# Shaping a minibinder against DinB

We began with an 80-residue minibinder that lay with its third helix across a largely helical surface of the damage-inducible protein DinB, from Bacteroidota. Every structure and binding outcome here was computed by prediction, and none was measured.

The target: MKDHFICLFNYDHYCNKQIIDILLGTDIQGKALDLMAHIFNAQQIWLNRCTQRAMNGLKPWDAIKADELTDTNDKNFSQWCDYVNSLQPADLDGVISYQNFSGASFNDQLIDIISHVINHGTHHRAQVGQLLKAAGAELPATDYVHYIRTIKAFITNTQ

The starting design: SPPDSPAALKALRQLKKDIAKLRKLLANPGSSLKAIKKQAKKAVRSLKRYLRKSKNFSKVMYNQLEVALAVLKYKARAAQ

Here is the predicted structure of the unmutated complex.
Amino acid sequence: MKDHFICLFNYDHYCNKQIIDILLGTDIQGKALDLMAHIFNAQQIWLNRCTQRAMNGLKPWDAIKADELTDTNDKNFSQWCDYVNSLQPADLDGVISYQNFSGASFNDQLIDIISHVINHGTHHRAQVGQLLKAAGAELPATDYVHYIRTIKAFITNTQ
Amino acid sequence: SPPDSPAALKALRQLKKDIAKLRKLLANPGSSLKAIKKQAKKAVRSLKRYLRKSKNFSKVMYNQLEVALAVLKYKARAAQ
């Protein structure tokens, strides 16, 4: 279970890197930038919930400068991988208690939260991809099985 | 993650140099495939040395991805 989530965060980081590199190579801004910022803000918000840390004013749609996206992706990836790597087997059966921004309380399984973070990223990257394609960009290969057959295969064979 | 030891930091510095050289060769259309292949092998060896010395999980995963991306660019170019 834990190794699978690490694989999914590697995939998420790879996909974000590919999309960011295209976004920075175009003059496109606005909604595509807002969506990428939202992916990264959501990653940090969910990590704060899982680790019982304060939001310190962080909001889901806060702006992130285009030239900060790469470092933000790297930071969030590092923090999530370190968190997942620190989990004991019993933690993976655990429930996270948190309040949303409306003050409603939730008790969600950690495995569902992690799965949501990955699926949320995939959802919003698809929206970014449509905007980039409409602007004339050629989209990278972000299919998960392509990642498995190329990047993951290399990493596995190097270990 | 634990911070890298002095030995791991030295291996990481060498790895970063080897990745940078490989990227420079890949960015130049005039580079020979033989030179690129030699540098890719060097980067993989430097990666393996860093992996053996480091306990910093996120840096390990990050540098594995960086080398993988560069090696895959070489393989795509060699397949042309």

Let's walk along binder helix 3. At one end, F57, S58, M61 and Y62 faced a patch around target F77. In the middle, L65 and L69 met target Y14. Farther along, V67, A68, V71 and L72 gathered around target I151 and F154, while helix 2 added contacts with target F154 and T158. Each round made replacements in the best design so far, which I'll call the parent.

## Round 1: F57L and S58P

For the F57L and S58P variant, the interface was predicted to bind worse. Binder F57 had rested against target I6, C81 and N85, and binder S58 had hydrogen-bonded to target S78. The variant could not be placed reliably. Leucine offers less surface than phenylalanine and proline has no hydroxyl, so either replacement could have been responsible.

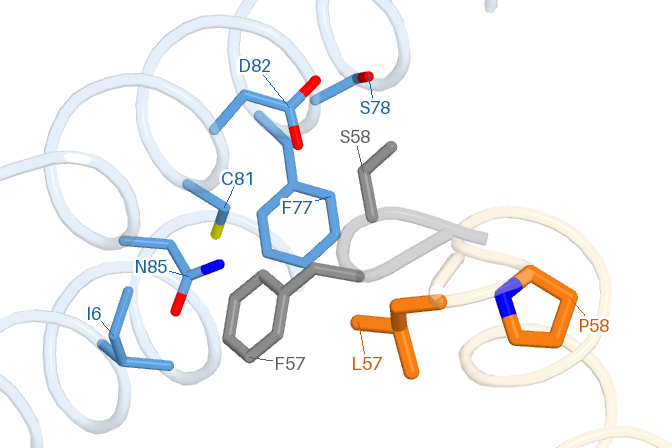
F57L and S58P overlaid on the parent's pose near target I6, S78, C81 and N85, with old side chains gray, new ones orange and target residues blue. These views use one predicted model apiece and draw its polar contacts as dashes; the discussion ignores those that don't recur across predictions.

## Round 2: K75F

Predicted engagement of the target by the K75F variant waned. Binder K75, late in helix 3, had made no consistent contact with DinB, and the variant's position was uncertain. The contacts did not explain this result.

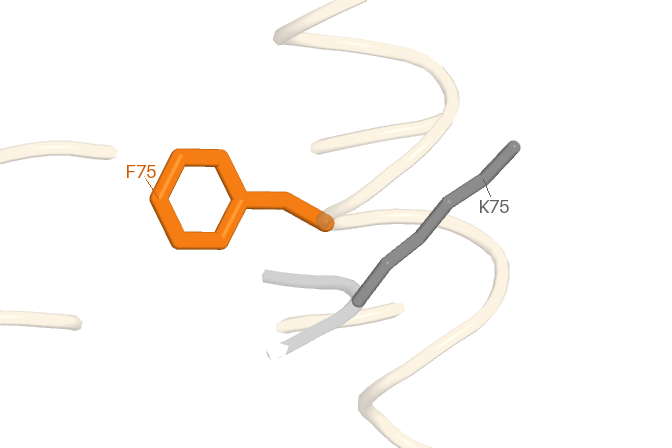
K75F overlaid on the parent's pose, with no target residue close enough to draw.

## Round 3: F57I and L69K

With F57I and L69K, computed affinity decreased. Binder L69 had lain against target Y14, K17 and I151, and no dependable arrangement emerged for the variant. A lysine there might have been repelled by target K17, but the binder also lost its ring at 57, so the two effects could not be separated.

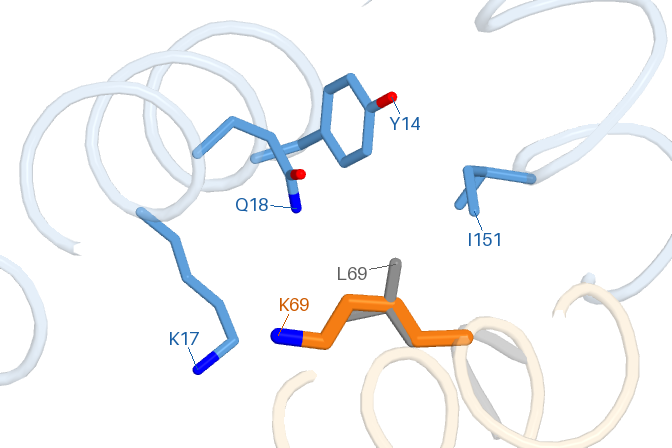
L69K on the parent's pose, beside target Y14, K17, Q18 and I151.

## Round 4: F57V and Q64E

What F57V and Q64E produced was far weaker predicted binding. Binder Q64 had touched target I155, while the variant had no clear seat on DinB. Putting a charge beside that hydrophobic residue may have been costly, as may leaving a small valine to cover target I6, C81 and N85.

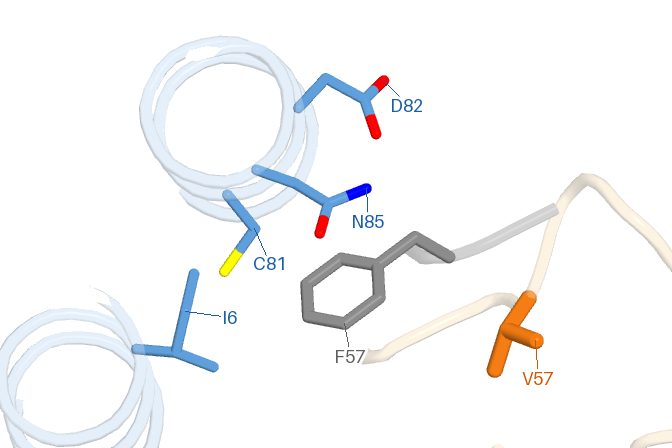
F57V on the parent's pose, facing target I6, C81, D82 and N85.

## Round 5: Q64Y

Q64Y made the binder bind worse in the prediction. It put a bulky aromatic ring where glutamine had met target I155. Such a ring can pack well against isoleucine, but this complex was too uncertain to show what it did.

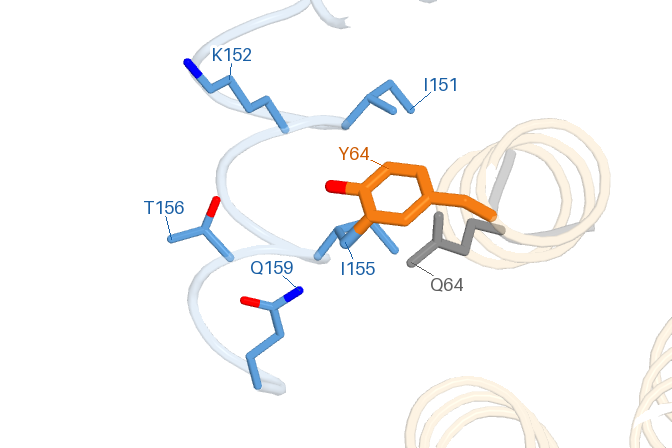
Q64Y with target I151, K152, I155, T156 and Q159.

## Round 6: Y62H

For the Y62H variant, the modelled interface bound far worse. Binder Y62 had leaned on target H13 and D74, and no trustworthy contacts could be assigned to the histidine. Its smaller, more polar ring may have covered that surface poorly.

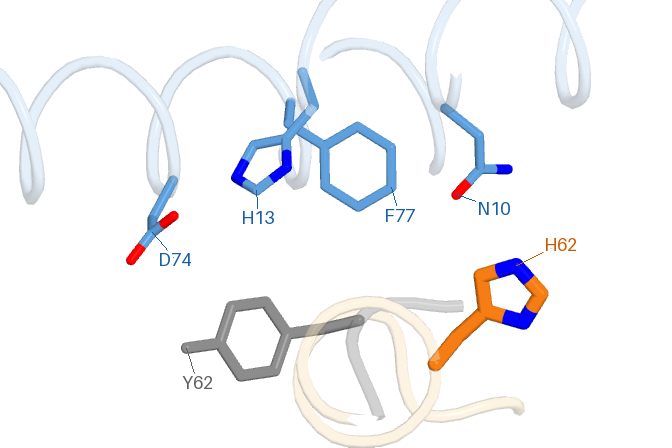
Y62H near target N10, H13, D74 and F77.

## Round 7: Q64N

Computed engagement by the Q64N variant fell sharply. Asparagine kept the amide of binder Q64 on a side chain one carbon shorter. Perhaps it could no longer reach target I155, although without a settled pose that remained an inference.

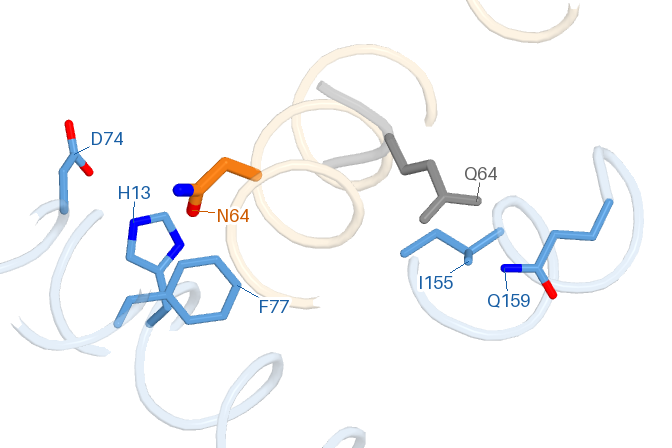
Q64N overlaid on the parent's pose, with target residues including I155 and Q159.

## Round 8: S58N and E66N

With S58N and E66N, predicted affinity dropped steeply. In the parent, binder S58 hydrogen-bonded to target S78, and binder E66 formed a salt bridge with target K17. The variant's placement was unresolved. Asparagine changes the reach at 58 and removes the charge at 66, and either could have mattered.

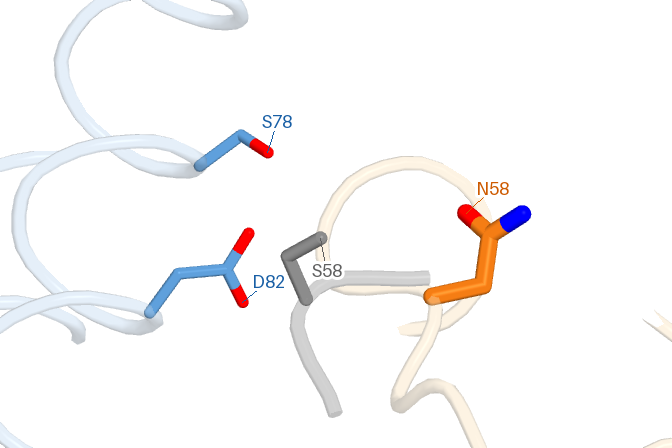
S58N on the parent's pose, next to target S78 and D82.

## Round 9: F57V and V67I

What F57V and V67I produced was weaker modelled binding. Binder V67 had touched target F154, and F57 the patch around target C81, but the new side chains could not be located with confidence. Notice that every variant lacking F57 had fared worse, yet each carried a second replacement, so the case for that ring was only suggestive.

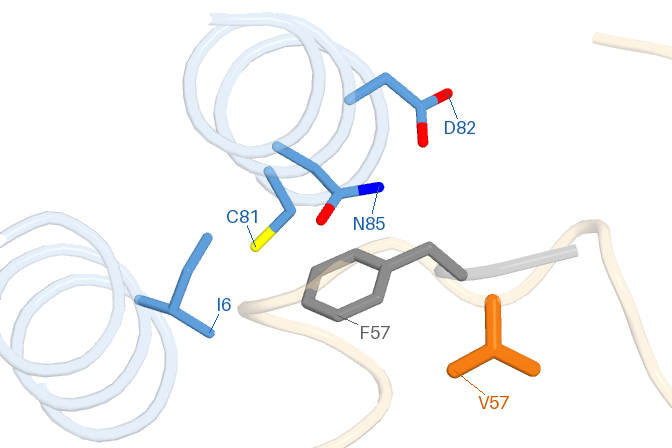
F57V overlaid on the parent's pose, near target I6, C81, D82 and N85.

## Round 10: Y62M

Y62M was predicted to make the binder bind far worse. A flexible methionine replaced the ring that had met target H13 and D74, and no reliable complex emerged. With histidine also faring badly, tyrosine's broad ring or its hydroxyl seemed important. The starting design was still the parent.

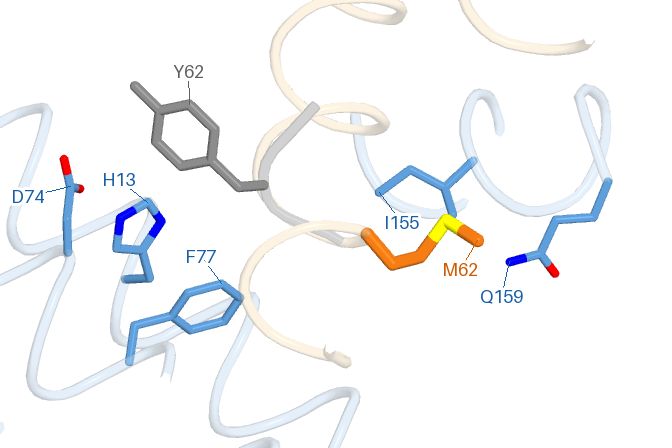
Y62M on the parent's pose, with target residues including H13, D74 and F77.

## Round 11: L65N

For the L65N variant, the interface was predicted to bind better. Binder L65, in the middle of helix 3, had pressed against target H13 and Y14. The asparagine only grazed target N10, H13, Y147, I151 and I155, so closer packing did not explain the gain. An amide may simply have suited the polar neighborhood of target N10 and H13. L65N was carried forward.

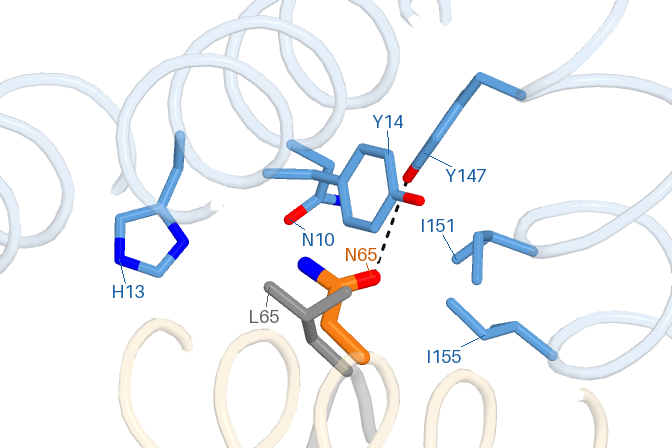
L65N among target N10, H13, Y14, Y147, I151 and I155.

## Round 12: N65L and K75A

Modelled engagement by the N65L and K75A variant waned dramatically. Leucine returned in place of the binder's lightly touching asparagine, alanine replaced a lysine with no regular partner, and the pose became uncertain. That fitted a preference for asparagine at 65, though K75A may have contributed. The parent kept N65 and K75.

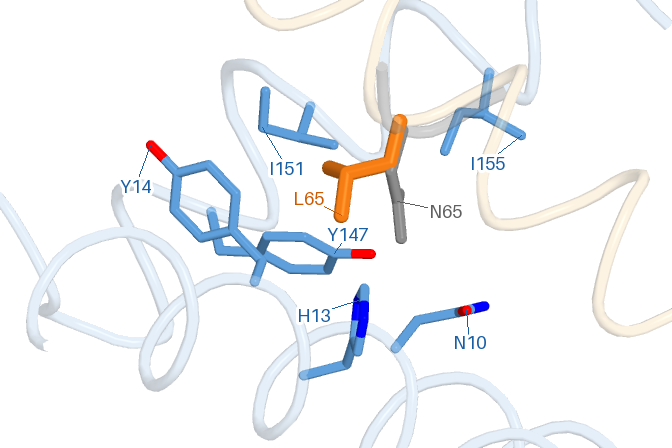
N65L on the parent's pose, near target N10, H13, Y14 and Y147.

## Round 13: M61Q

The M61Q variant's predicted affinity increased. Binder M61 had rested on target F77. Glutamine kept that contact and added a hydrogen bond to target N10, a plausible source of the gain, since it offers similar reach with a polar tip. Elsewhere, binder L69 gained contact with target I151, and binder S58 lost its hydrogen bond to target S78. M61Q joined L65N in the parent.

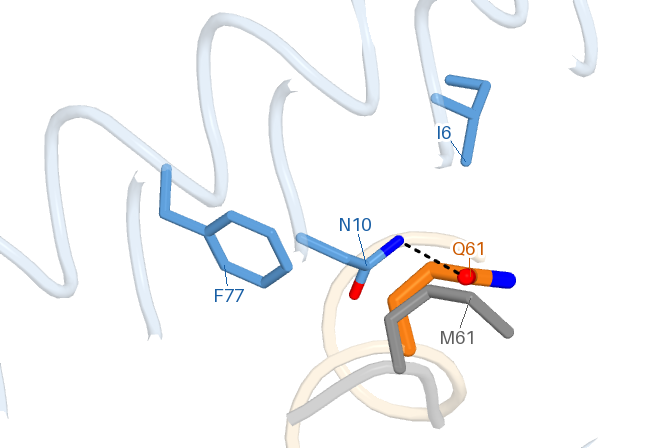
M61Q with target I6, N10 and F77.

## Round 14: S58T

What S58T produced was far weaker computed binding. Binder S58 had touched target S78 and made hydrogen bonds to target D82, including one through the backbone. Threonine instead lay against target F77 and S78 and hydrogen-bonded to the latter.

The changes spread. Binder Q61 gained packing with target N10 and binder Y62 traded target D74 for K17, while binder F57 left target N85 and binder N65 lost its hydrogen bond to target N10. The extra methyl group may have nudged the helix away from several polar partners. Serine stayed.

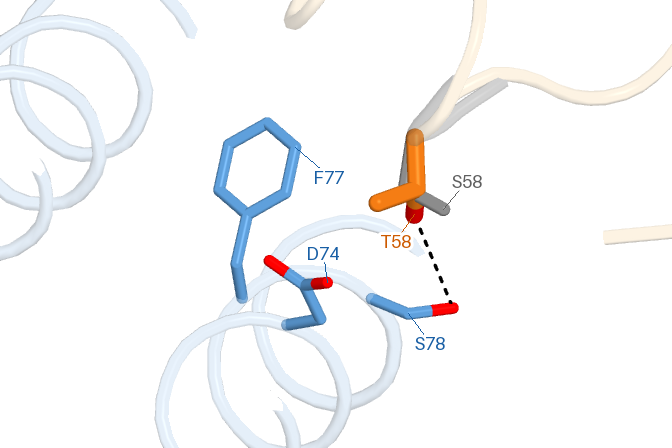
S58T with the parent overlaid on the new pose, near target D74, F77 and S78.

## Round 15: Q64Y and K75F

Together, Q64Y and K75F made the binder bind far better in the prediction. Binder Y64 met target I155, as glutamine had, while F75 lay against target T150 and F154, where lysine had made no lasting contact. The pose shifted, and on binder helix 2, A40, K41 and V44 gained contacts with target F154, T158 and I155, respectively. Binder R23 also moved away from the like charge of target K17. In exchange, binder N65 lost its hydrogen bond to target N10, and binder V67 left target F154.

Recall that each replacement alone had fared worse in the starting design. The rings may have needed each other, or the anchoring of Q61 and N65, and these rounds could not tell us which. Both were carried forward.

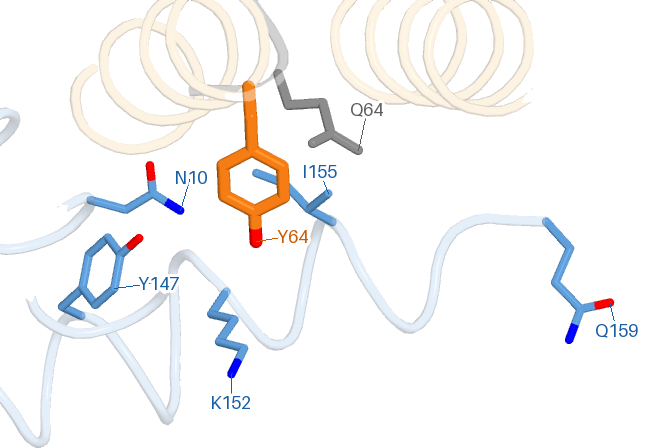
Q64Y with target N10, Y147, K152, I155 and Q159.

## Round 16: L72G

For the L72G variant, the modelled interface bound better. Binder L72 had contacted target Y14, Q18 and I151, whereas glycine merely brushed Y14 and I151. Binder Y62 also lost contact with target H13, and binder L69 with target Q18. These losses did not explain the gain, though removing the side chain might have eased crowding in the shifted pose. L72G was kept.

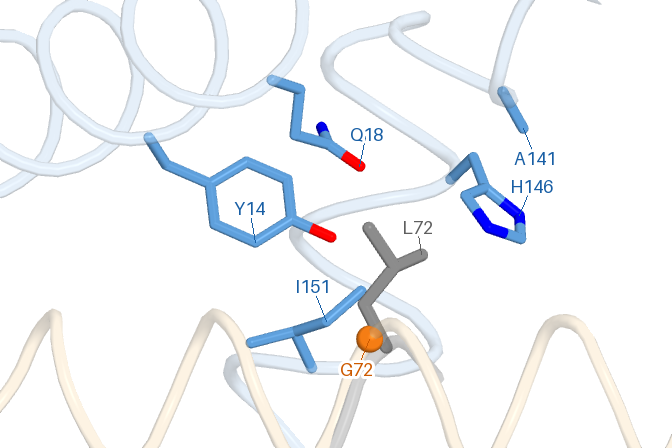
L72G near target Y14, Q18, A141, H146 and I151.

## M61Q, Q64Y, L65N, L72G and K75F together

The best design carried these five replacements. It was predicted to bind far better than the starting design, and its interface was modelled with confidence.

The final design: SPPDSPAALKALRQLKKDIAKLRKLLANPGSSLKAIKKQAKKAVRSLKRYLRKSKNFSKVQYNYNEVALAVGKYFARAAQ

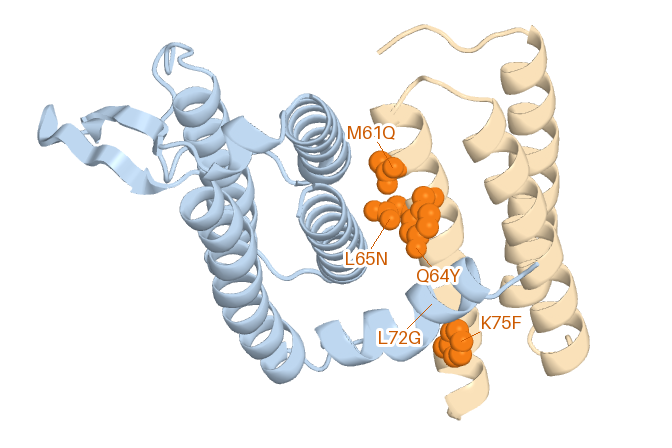
The whole final complex, with the target pale blue, the binder pale orange and side chains that differ from the start as orange spheres.

So what did this target want from a binder? At the center, the predictions favored amides at binder positions 61 and 65. In the final complex, Q61 hydrogen-bonded to target N10 while touching I6, F77 and C81, and N65 hydrogen-bonded to target H13 and the backbone of N10.

Around that polar center, they favored aromatic side chains on the binder: F57 against target I6, C81 and N85, Y62 against target D74, Y64 against target I155, and F75 against target T150 and F154. The last two helped when introduced together with the amides already present. A small serine at 58 suited target S78 and D82, and glycine was preferred to leucine at 72 in the final pose. Binder L69 and V71 supplied hydrophobic packing, while helix 2 covered target F154 and reached the backbone of the target's tail through R45 and K48.

The predictions argued against histidine or methionine at binder position 62, asparagine at 64 and threonine at 58. Less certainly, because those replacements came in pairs, they also disfavored shrinking F57, removing the charge at 66 and placing a lysine at 69, near target K17.